# Designing a nanobody against a Corynebacterium VapC toxin

The target is a type II toxin-antitoxin system VapC family toxin from Corynebacterium.

Target sequence: MNSSGAVYVDTSALIPLAVSEVHSAWAKQVLDDKDLVSSVIGKVELARVPKRTEEFGAQILGLAAKLSLVGLNSEVVEFAGAIPGFLKALDAIHLGTWLLLRSREFHCDFVTADRQLARAATTVGATVIHPFGSEL

Starting nanobody, numbered sequentially along the chain: DVQLQASGGGSVQAGGSLRLSCVASQNIESMLSIGWYRQVPGSQRERVALIRRGVIIIAGSVEGRFTISRDNAKNSIYLQMNNLKPEDSAVYYCRAIHGGDYWGQGTQVTVSS

Predicted structure:
């Protein structure tokens, strides 16, 4: 059973909420009023974003605080390692975390602004929310 | 029906630690979800940490500072709260989902600077 309005998000879908960029309107629309679930690795990714100002740094910390986080464990590692095709390690951890949630009947859509990750998530059976339209 | 009894709240200075306990009247291994929520007056209850079908899910605002655990033999869950901040001050509630949606009585946590 999913919680009403929960989605899994990777970091590429979160950053547009903190900085104005091409996907910001999309991110606001699709993530509005949702419970945001992600991996603890997303905190590392957010911490590694260059912080031009203290205000931007505070916005990034605020995003991290709003997430519901799933830890990295051996099950996630097994799922991540089994994903077909090439993915960067952190993307594989995100999709592996979503696969763990699905295996435990926590059903949620997968939200990403990363084209390669969106394709991989589709291939493993996720309903994917992405900003690429038919160009995926 | 599930009865839940939360305890362990109190007053502590910022940087301190507290450990909350919640005892369930039934076997917690069979529950869909069991965990901790908190509420500041005037706000909605917010999720802090829960165990759902063996997966631990924890709020980003407390990740790295709070740890949820369970002891199935005692039908209990715990919330270890370290490096407490004034913004952690709230009434903490235990919640279980097991055919229905059950809430315990709250336990007050007050963190002073």
């Amino acid at each position: 059973m999913n919680s009403s309005g929960a989605v899994y998000v990777d970091t590429s879908a979160l950053i547009p909420l903190a900085v104005s960029e091409v996907h910001s309107a999309w991110a606001k629309q699709v993530l509005d009023d949702k419970d945001l679930v992600s991996s603890v690795i997303g905190k590392v990714e957010l911490a590694r974003v260059p912080k031009r100002t203290e205000e931007f740094g505070a916005q990034i910390l605020g995003l991290a605080a709003k997430l519901s986080l799933v830890g990295l464990n051996s099950e996630v590692v097994e799922f991540a390692g089994a994903i077909p095709g090439f993915l960067k390690a952190l993307d594989a951890i995100h999709l592996g975390t979503w696969l763990l949630l699905r295996s435990r009947e926590f059903h949620c859509d997968f939200v990403t602004a990363d084209r390669q990750l969106a394709r991989a998530a589709t291939t493993v059976g996720a309903t994917v929310i992405h900003p690429f339209g038919s160009e995926l | 029906d599930v009865q839940l009894q939360a305890s362990g709240g109190g007053s502590v200075q910022a940087g301190g630690s507290l450990r909350l306990s919640c005892v369930a009247s039934q076997n917690i291994e069979s529950m869909l979800s069991i965990g901790w929520y908190r509420q500041v007056p005037g706000s909605q209850r917010e999720r802090v940490a829960l165990i759902r079908r063996g997966v631990i899910i924890i709020a980003g605002s407390v990740e790295g500072r709070f740890t949820i655990s369970r002891d199935n033999a005692k039908n209990s869950i715990y919330l270890q709260m370290n490096n407490l901040k004034p913004e952690d001050s709230a009434v903490y509630y235990c919640r279980a989902i097991h055919g229905g949606d059950y809430w315990g009585q709250g336990t007050q946590v007050t963190v002073s600077s």

Every structure and outcome here is a computed prediction, and none rests on a binding measurement.

## Round 1: R53M+V55T

Both mutations lie in the nanobody's CDR2. R53 lies against target R104 and E105, making a backbone hydrogen bond to the first and a salt bridge with the second. V55 also rests on R104.

The pair is predicted to diminish binding sharply, so the starting design remains the current lead. The variant cannot be placed reliably on the target. Losing a charge pair or adding a polar hydroxyl at 55 could be responsible, but the effects cannot be separated.

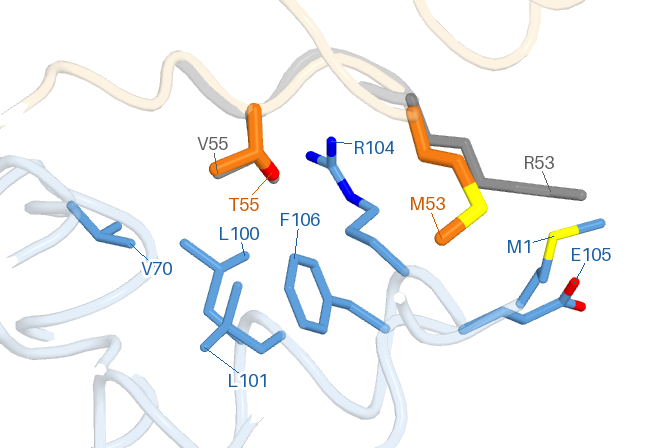
R53M+V55T overlaid on the earlier pose, with old side chains gray, new ones orange and target residues, including L100, R104 and E105, blue. Here and below, any dashes link polar atoms that lie close in one sampled model; the text counts only contacts that most of the models share.

## Round 2: R52Q+V55I

In CDR2, R52 touches target M1 and F106, while V55 rests on target R104.

This variant outperforms the start in silico and becomes the current lead. Q52 keeps only the F106 contact. I55 still meets R104 and now also reaches V70, L100 and L101. Isoleucine's extra carbon plausibly fills this hydrophobic patch better, although R52Q may share the credit.

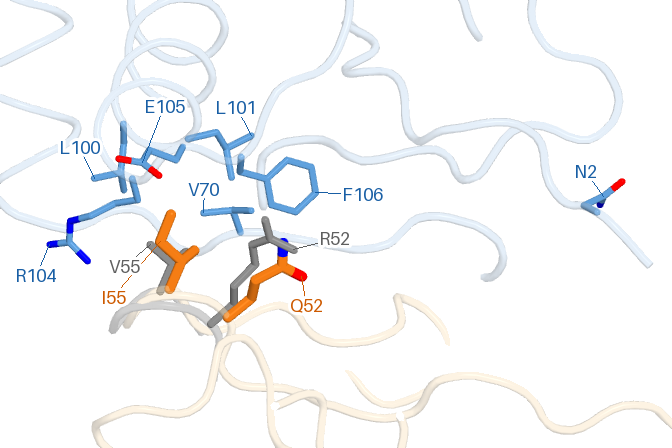
R52Q+V55I with target V70, L100, L101, R104 and F106.

## Round 3: Q52Y

The nanobody's new Q52 leans on F106, in a target loop.

Tyrosine is predicted to boost binding, and Q52Y joins the current lead. Y52 retains the F106 contact and adds a hydrogen bond to the backbone of target E105. The likely advantage is that one side chain offers both an aromatic ring for the phenylalanine and a hydroxyl for the neighboring main chain.

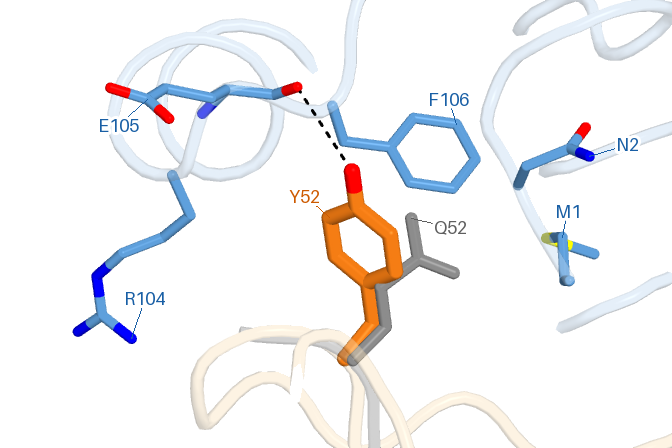
Q52Y beside target E105 and F106.

## Round 4: G54L+R95Q

G54 in CDR2 only grazes target R104, and R95 in CDR3 only grazes target M1.

The variant ranks far lower than the current lead and is dropped. L54 remains marginal to R104, and Q95 has no lasting contact with the target. These small differences do not explain the result. Glycine may permit a loop conformation that leucine strains, though R95Q could also matter.

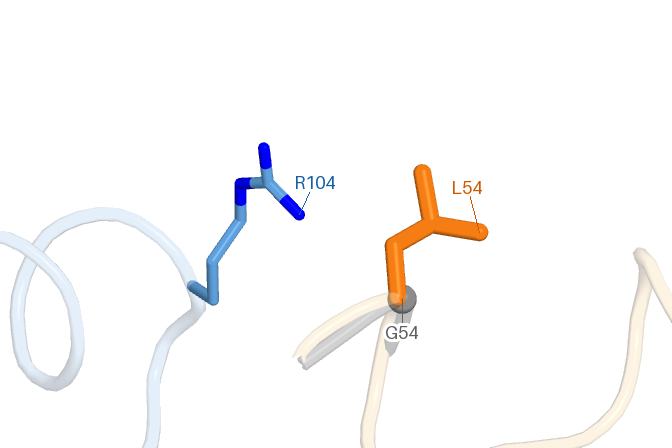
G54L next to target R104.

## Round 5: S30A

S30 sits in CDR1 and makes no persistent contact with the target.

The ranking is essentially unchanged, and the current lead keeps its serine. A30 is equally uninvolved, so removing a hydroxyl this far from the interface probably matters little.

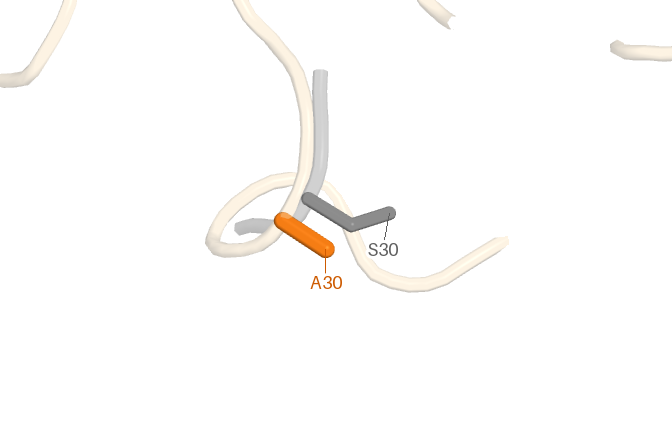
S30A, with no target residue near enough to be drawn.

## Round 6: Y52E+G54R

Y52 bonds to the backbone of target E105 and lies against F106, while G54 skims target R104.

The result is expected to be a weaker binder and is not kept. E52 touches M1 and F106 and hydrogen-bonds to the M1 backbone. R54 makes a backbone hydrogen bond to R104 but brings a like charge close to it. Nanobody R53 gains contact with F106 while losing its E105 salt bridge, and I55 loses target L100. Repulsion and the missing tyrosine may both contribute.

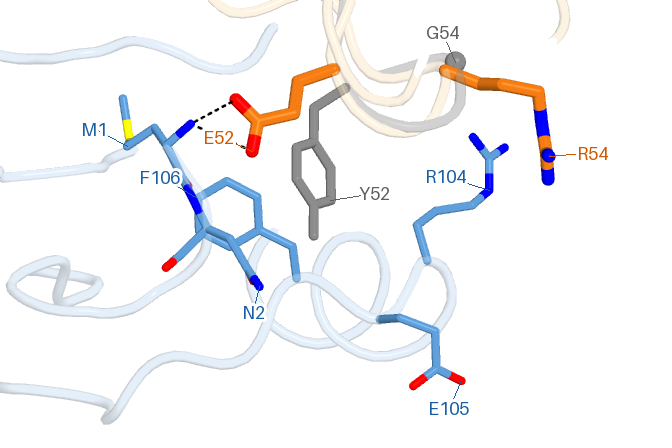
Y52E+G54R with target M1, R104, E105 and F106.

## Round 7: R53W+I57W+A59F

All three positions belong to CDR2. R53 engages target R104 and E105, I57 rests against target S68 and F106, and A59 brushes target L67.

In silico, this combination underperforms badly and is discarded. No dependable complex emerges. I57 and A59 flank nanobody I58, which pairs backbone to backbone with the target's L69 strand, so large rings may crowd that pairing. The tryptophan at 53 is another suspect.

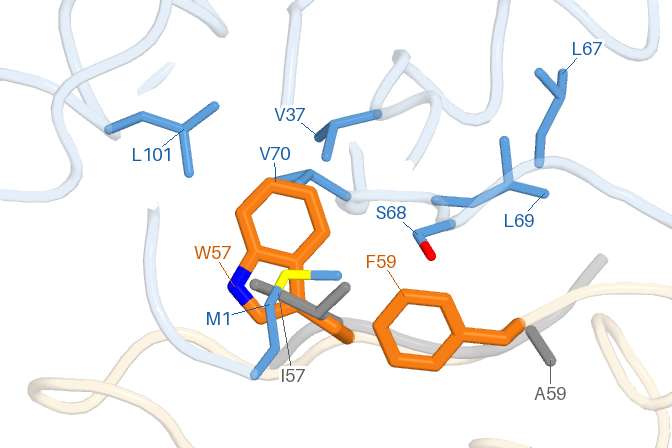
I57W+A59F superimposed on the earlier pose, near target L67, S68, L69 and V70.

## Round 8: Y52F+R53W+I55V

Y52 and R53 together hold the target's R104–F106 segment, and I55 sits among target V70, L100, L101 and R104.

A much weaker binder is expected, so the current lead stands. The variant's position on the target is uncertain. It removes a hydroxyl, swaps a flexible charged chain for a bulky ring and shortens the side chain at 55. Any of these could be costly.

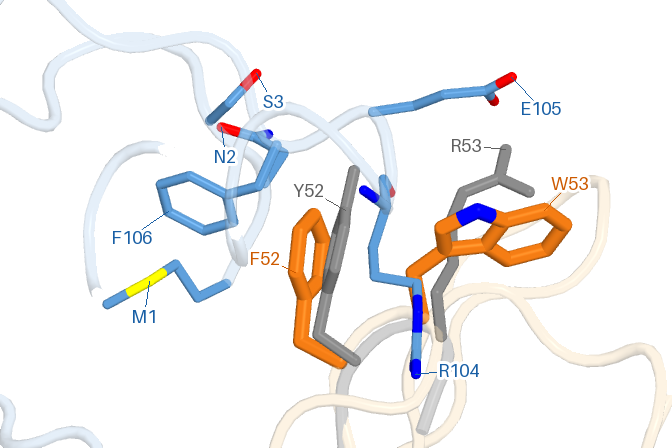
Y52F+R53W laid onto the earlier pose, beside target R104, E105 and F106.

## Round 9: I28V+L32K+I56P

I28 and L32 in CDR1 have no regular contact with the target. I56 in CDR2 lightly brushes target L69, V70 and G71.

The variant ranks higher, and all three mutations pass into the current lead. V28 and K32 stay off the interface, and P56 is as peripheral as I56, so contacts do not account for the gain. Proline might steady CDR2 in its bound shape, or the CDR1 changes might help the nanobody's own fold.

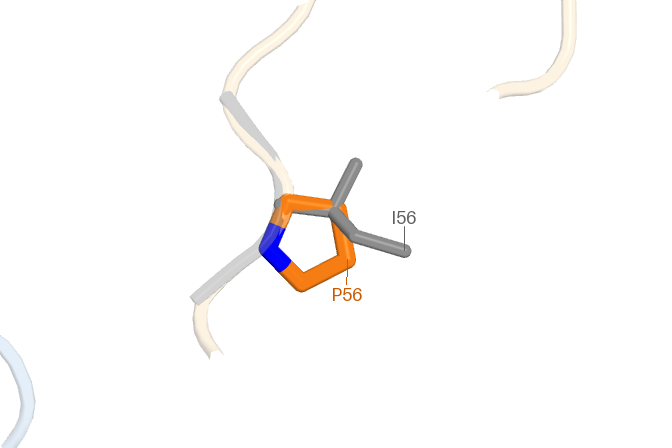
I56P, with no target residue within drawing range.

## Round 10: Y52W+R53S+G54Q

Nanobody Y52 contacts F106 and the E105 backbone, R53 holds R104 and forms a salt bridge with E105, and G54 is just within reach of R104.

These mutations are predicted to diminish binding and are left behind. W52 spreads over target M1, E105 and F106 and hydrogen-bonds to the R104 backbone. S53 keeps the R104 interactions but loses E105, and Q54 stays marginal. I55 also loses target V70, suggesting that the loop sits less well despite tryptophan's wider reach.

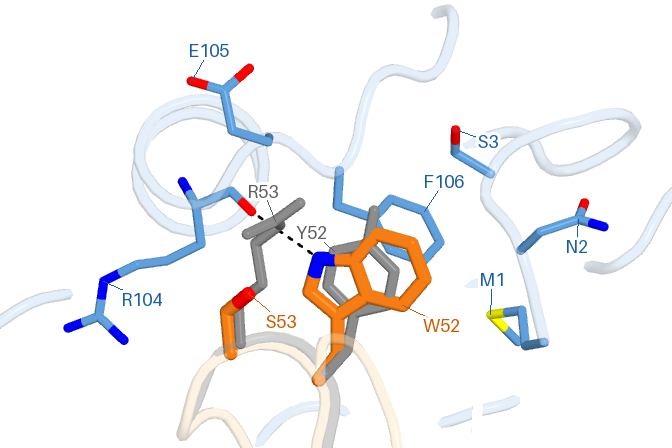
Y52W+R53S with target M1, R104, E105 and F106.

## Round 11: I57Y

In the current lead, I57 of CDR2 rests against S68 on the target's strand.

This single mutation ranks far lower and is rejected. No trustworthy binding pose is found. There is probably too little room for a ring beside the paired backbones, a reading that also fits the tryptophan variant of round 7.

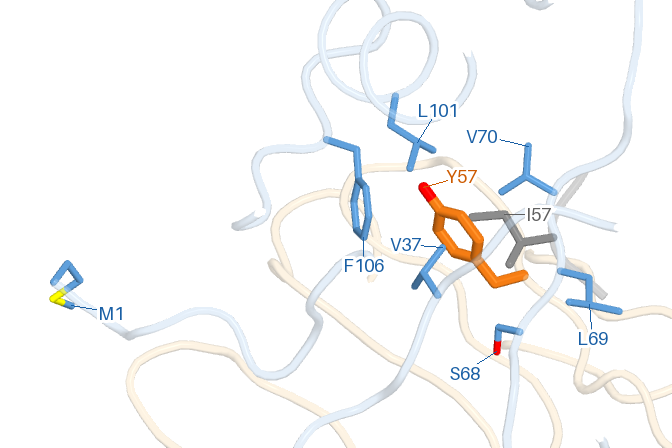
I57Y shown with target S68, L69, V70 and F106.

## Round 12: Y52R

Arginine, the starting residue, replaces the tyrosine that touches target F106 and bonds to the E105 backbone.

The reversion underperforms in silico, so Y52 stays. R52 meets F106 without making that hydrogen bond, and nanobody R47 and L50 both lose contact with target M1. Tyrosine may therefore also help organize the surface around the target's N-terminus.

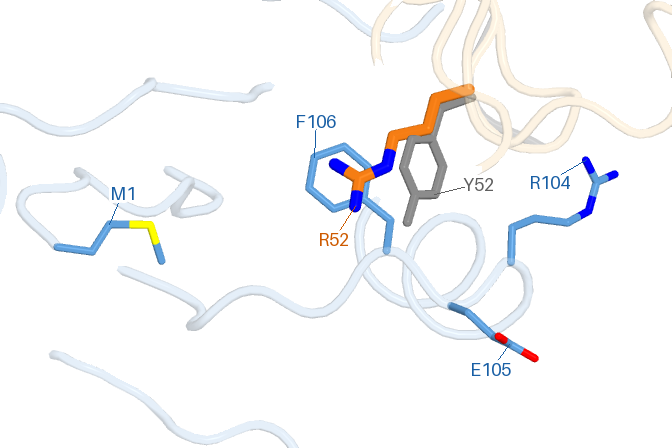
Y52R near target M1, E105 and F106.

## Round 13: R53Y

R53 makes a backbone hydrogen bond to target R104, lies along R104 and E105, and pairs its charge with E105.

Tyrosine here is predicted to diminish binding greatly, and R53 is retained. Y53 preserves the backbone bond and the packing but cannot form the salt bridge. In addition, Y52 loses its bond to the E105 backbone and I55 loses target V70. The rigid ring appears to unsettle its neighbors, consistent with the R53W variants of rounds 7 and 8.

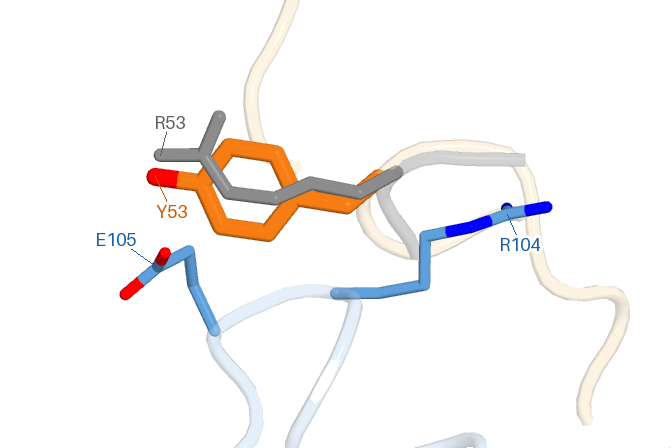
R53Y against target R104 and E105.

## Round 14: Y52A

Alanine removes the ring and hydroxyl with which Y52 engages target F106 and the E105 backbone.

The variant ranks lower, leaving the current lead in place. A52 still touches F106, but the hydrogen bond is gone. Nanobody R53 picks up F106 and gives up its E105 salt bridge, perhaps by drifting into the vacated space.

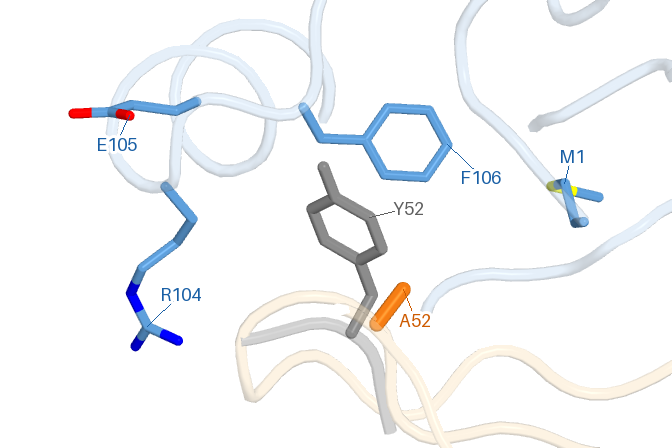
Y52A with target R104, E105 and F106.

## Round 15: Y52K

Lysine takes the place of Y52, the nanobody's partner for target F106 and the E105 main chain.

This design is expected to be a weaker binder and is set aside. K52 keeps only F106. Nanobody R47 and L50 lose target M1, and I55 loses target V70. As with arginine, a flexible positive chain seems a poor substitute for tyrosine, even with the acidic E105 nearby.

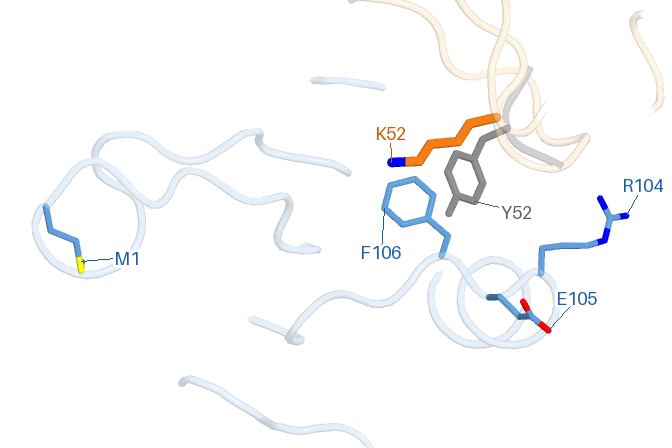
Y52K beside target M1, E105 and F106.

## Round 16: L50V+R53M

L50 in CDR2 touches target M1, and R53 engages target R104 and E105.

The variant performs about equally in silico, and the current lead is unchanged. V50 keeps M1, which nanobody I97 now also touches. M53 retains the backbone bond and packing with R104 but loses E105.

The salt bridge thus seems dispensable here, unless L50V compensates for it. Methionine is slender and flexible like arginine, which suggests that shape was the larger problem with R53Y. It also casts suspicion on V55T in round 1, although that variant had a different background.

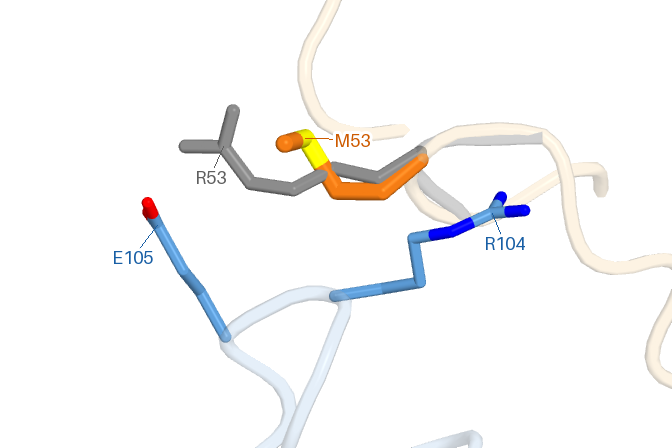
R53M alongside target R104 and E105.

## Round 17: Y52T+I58F

Y52 contacts target F106 and the E105 backbone. I58, also in CDR2, makes a main-chain hydrogen bond with target L69.

The pair ranks lower and is not adopted. T52 touches F106 without bonding to E105, while F58 preserves the L69 bond. Elsewhere, nanobody R53 bonds to the E105 backbone, I57 reaches target V70, and G60 gains a main-chain bond with target A65. These additions apparently fail to offset the loss of tyrosine, though I58F may carry its own cost.

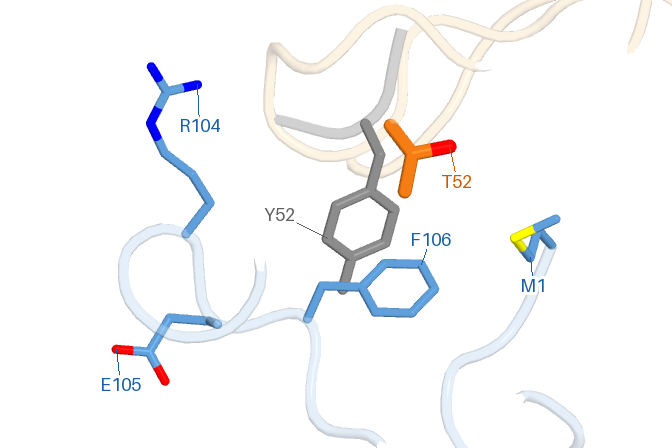
Y52T with target R104, E105 and F106.

## Round 18: Y52M+I55D+R95M

Y52 holds target E105 and F106, and I55 nestles against target V70, L100, L101 and R104. R95 in CDR3 has no consistent target contact in the current lead.

The variant underperforms by a wide margin in silico and is dropped. It yields no credible docked arrangement. Burying aspartate's charge among valine and leucines is a likely penalty, even with R104 close by, but the other mutations may add to it.

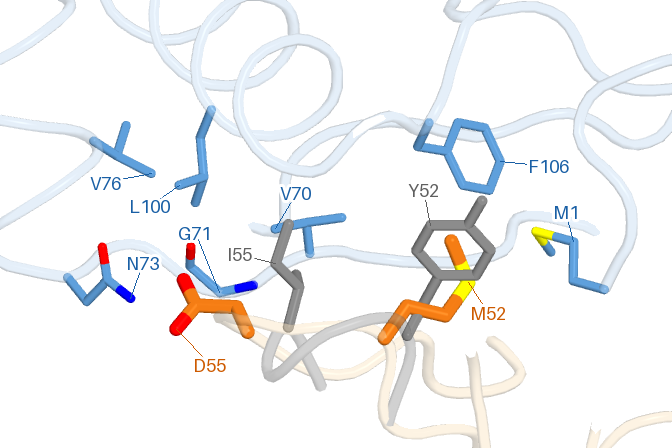
Y52M+I55D placed onto the earlier pose, near target V70, L100 and F106.

## The final design

The best design overall is the lead from round 9, carrying I28V+L32K+R52Y+V55I+I56P relative to the start. It is expected to be a much stronger binder than the starting nanobody, and its interface is predicted with confidence.

Final sequence: DVQLQASGGGSVQAGGSLRLSCVASQNVESMKSIGWYRQVPGSQRERVALIYRGIPIIAGSVEGRFTISRDNAKNSIYLQMNNLKPEDSAVYYCRAIHGGDYWGQGTQVTVSS

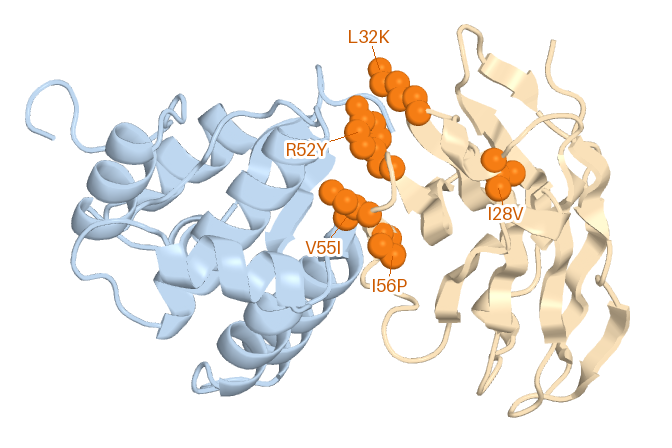
The final complex, with the target pale blue, the nanobody pale orange and side chains that differ from the start as orange spheres.

## What this target wants from a binder

The predictions favor an interface built from CDR2 and the nearby framework. Nanobody I58, G60 and S61 form main-chain hydrogen bonds with target L69, L67 and A65, respectively. Framework E63 lies against target V40 and L69 and forms a salt bridge with K43. R47 pairs with target D35, hydrogen-bonds to S68 and joins L50 in touching target M1, whose backbone bonds to nanobody Y37. These framework residues were never varied, so their importance is inferred from the structure alone.

At nanobody position 52, the predictions favor tyrosine, whose ring meets target F106 while its hydroxyl can reach the E105 backbone. Position 53 suits a long, flexible side chain along target R104: arginine adds a salt bridge with E105, and methionine is tolerated alongside L50V. Isoleucine is the best-supported choice at 55, facing target V70, L100 and L101, and at 57, beside target S68. V28, K32 and P56 are favored as a group, with their individual roles unresolved.

The predictions argue most clearly against aromatic rings at 53 or 57 and against giving up Y52. Polar or charged residues at 55 and replacements for G54, including a positive charge near target R104, also look unfavorable, although these appear only in combination with other mutations.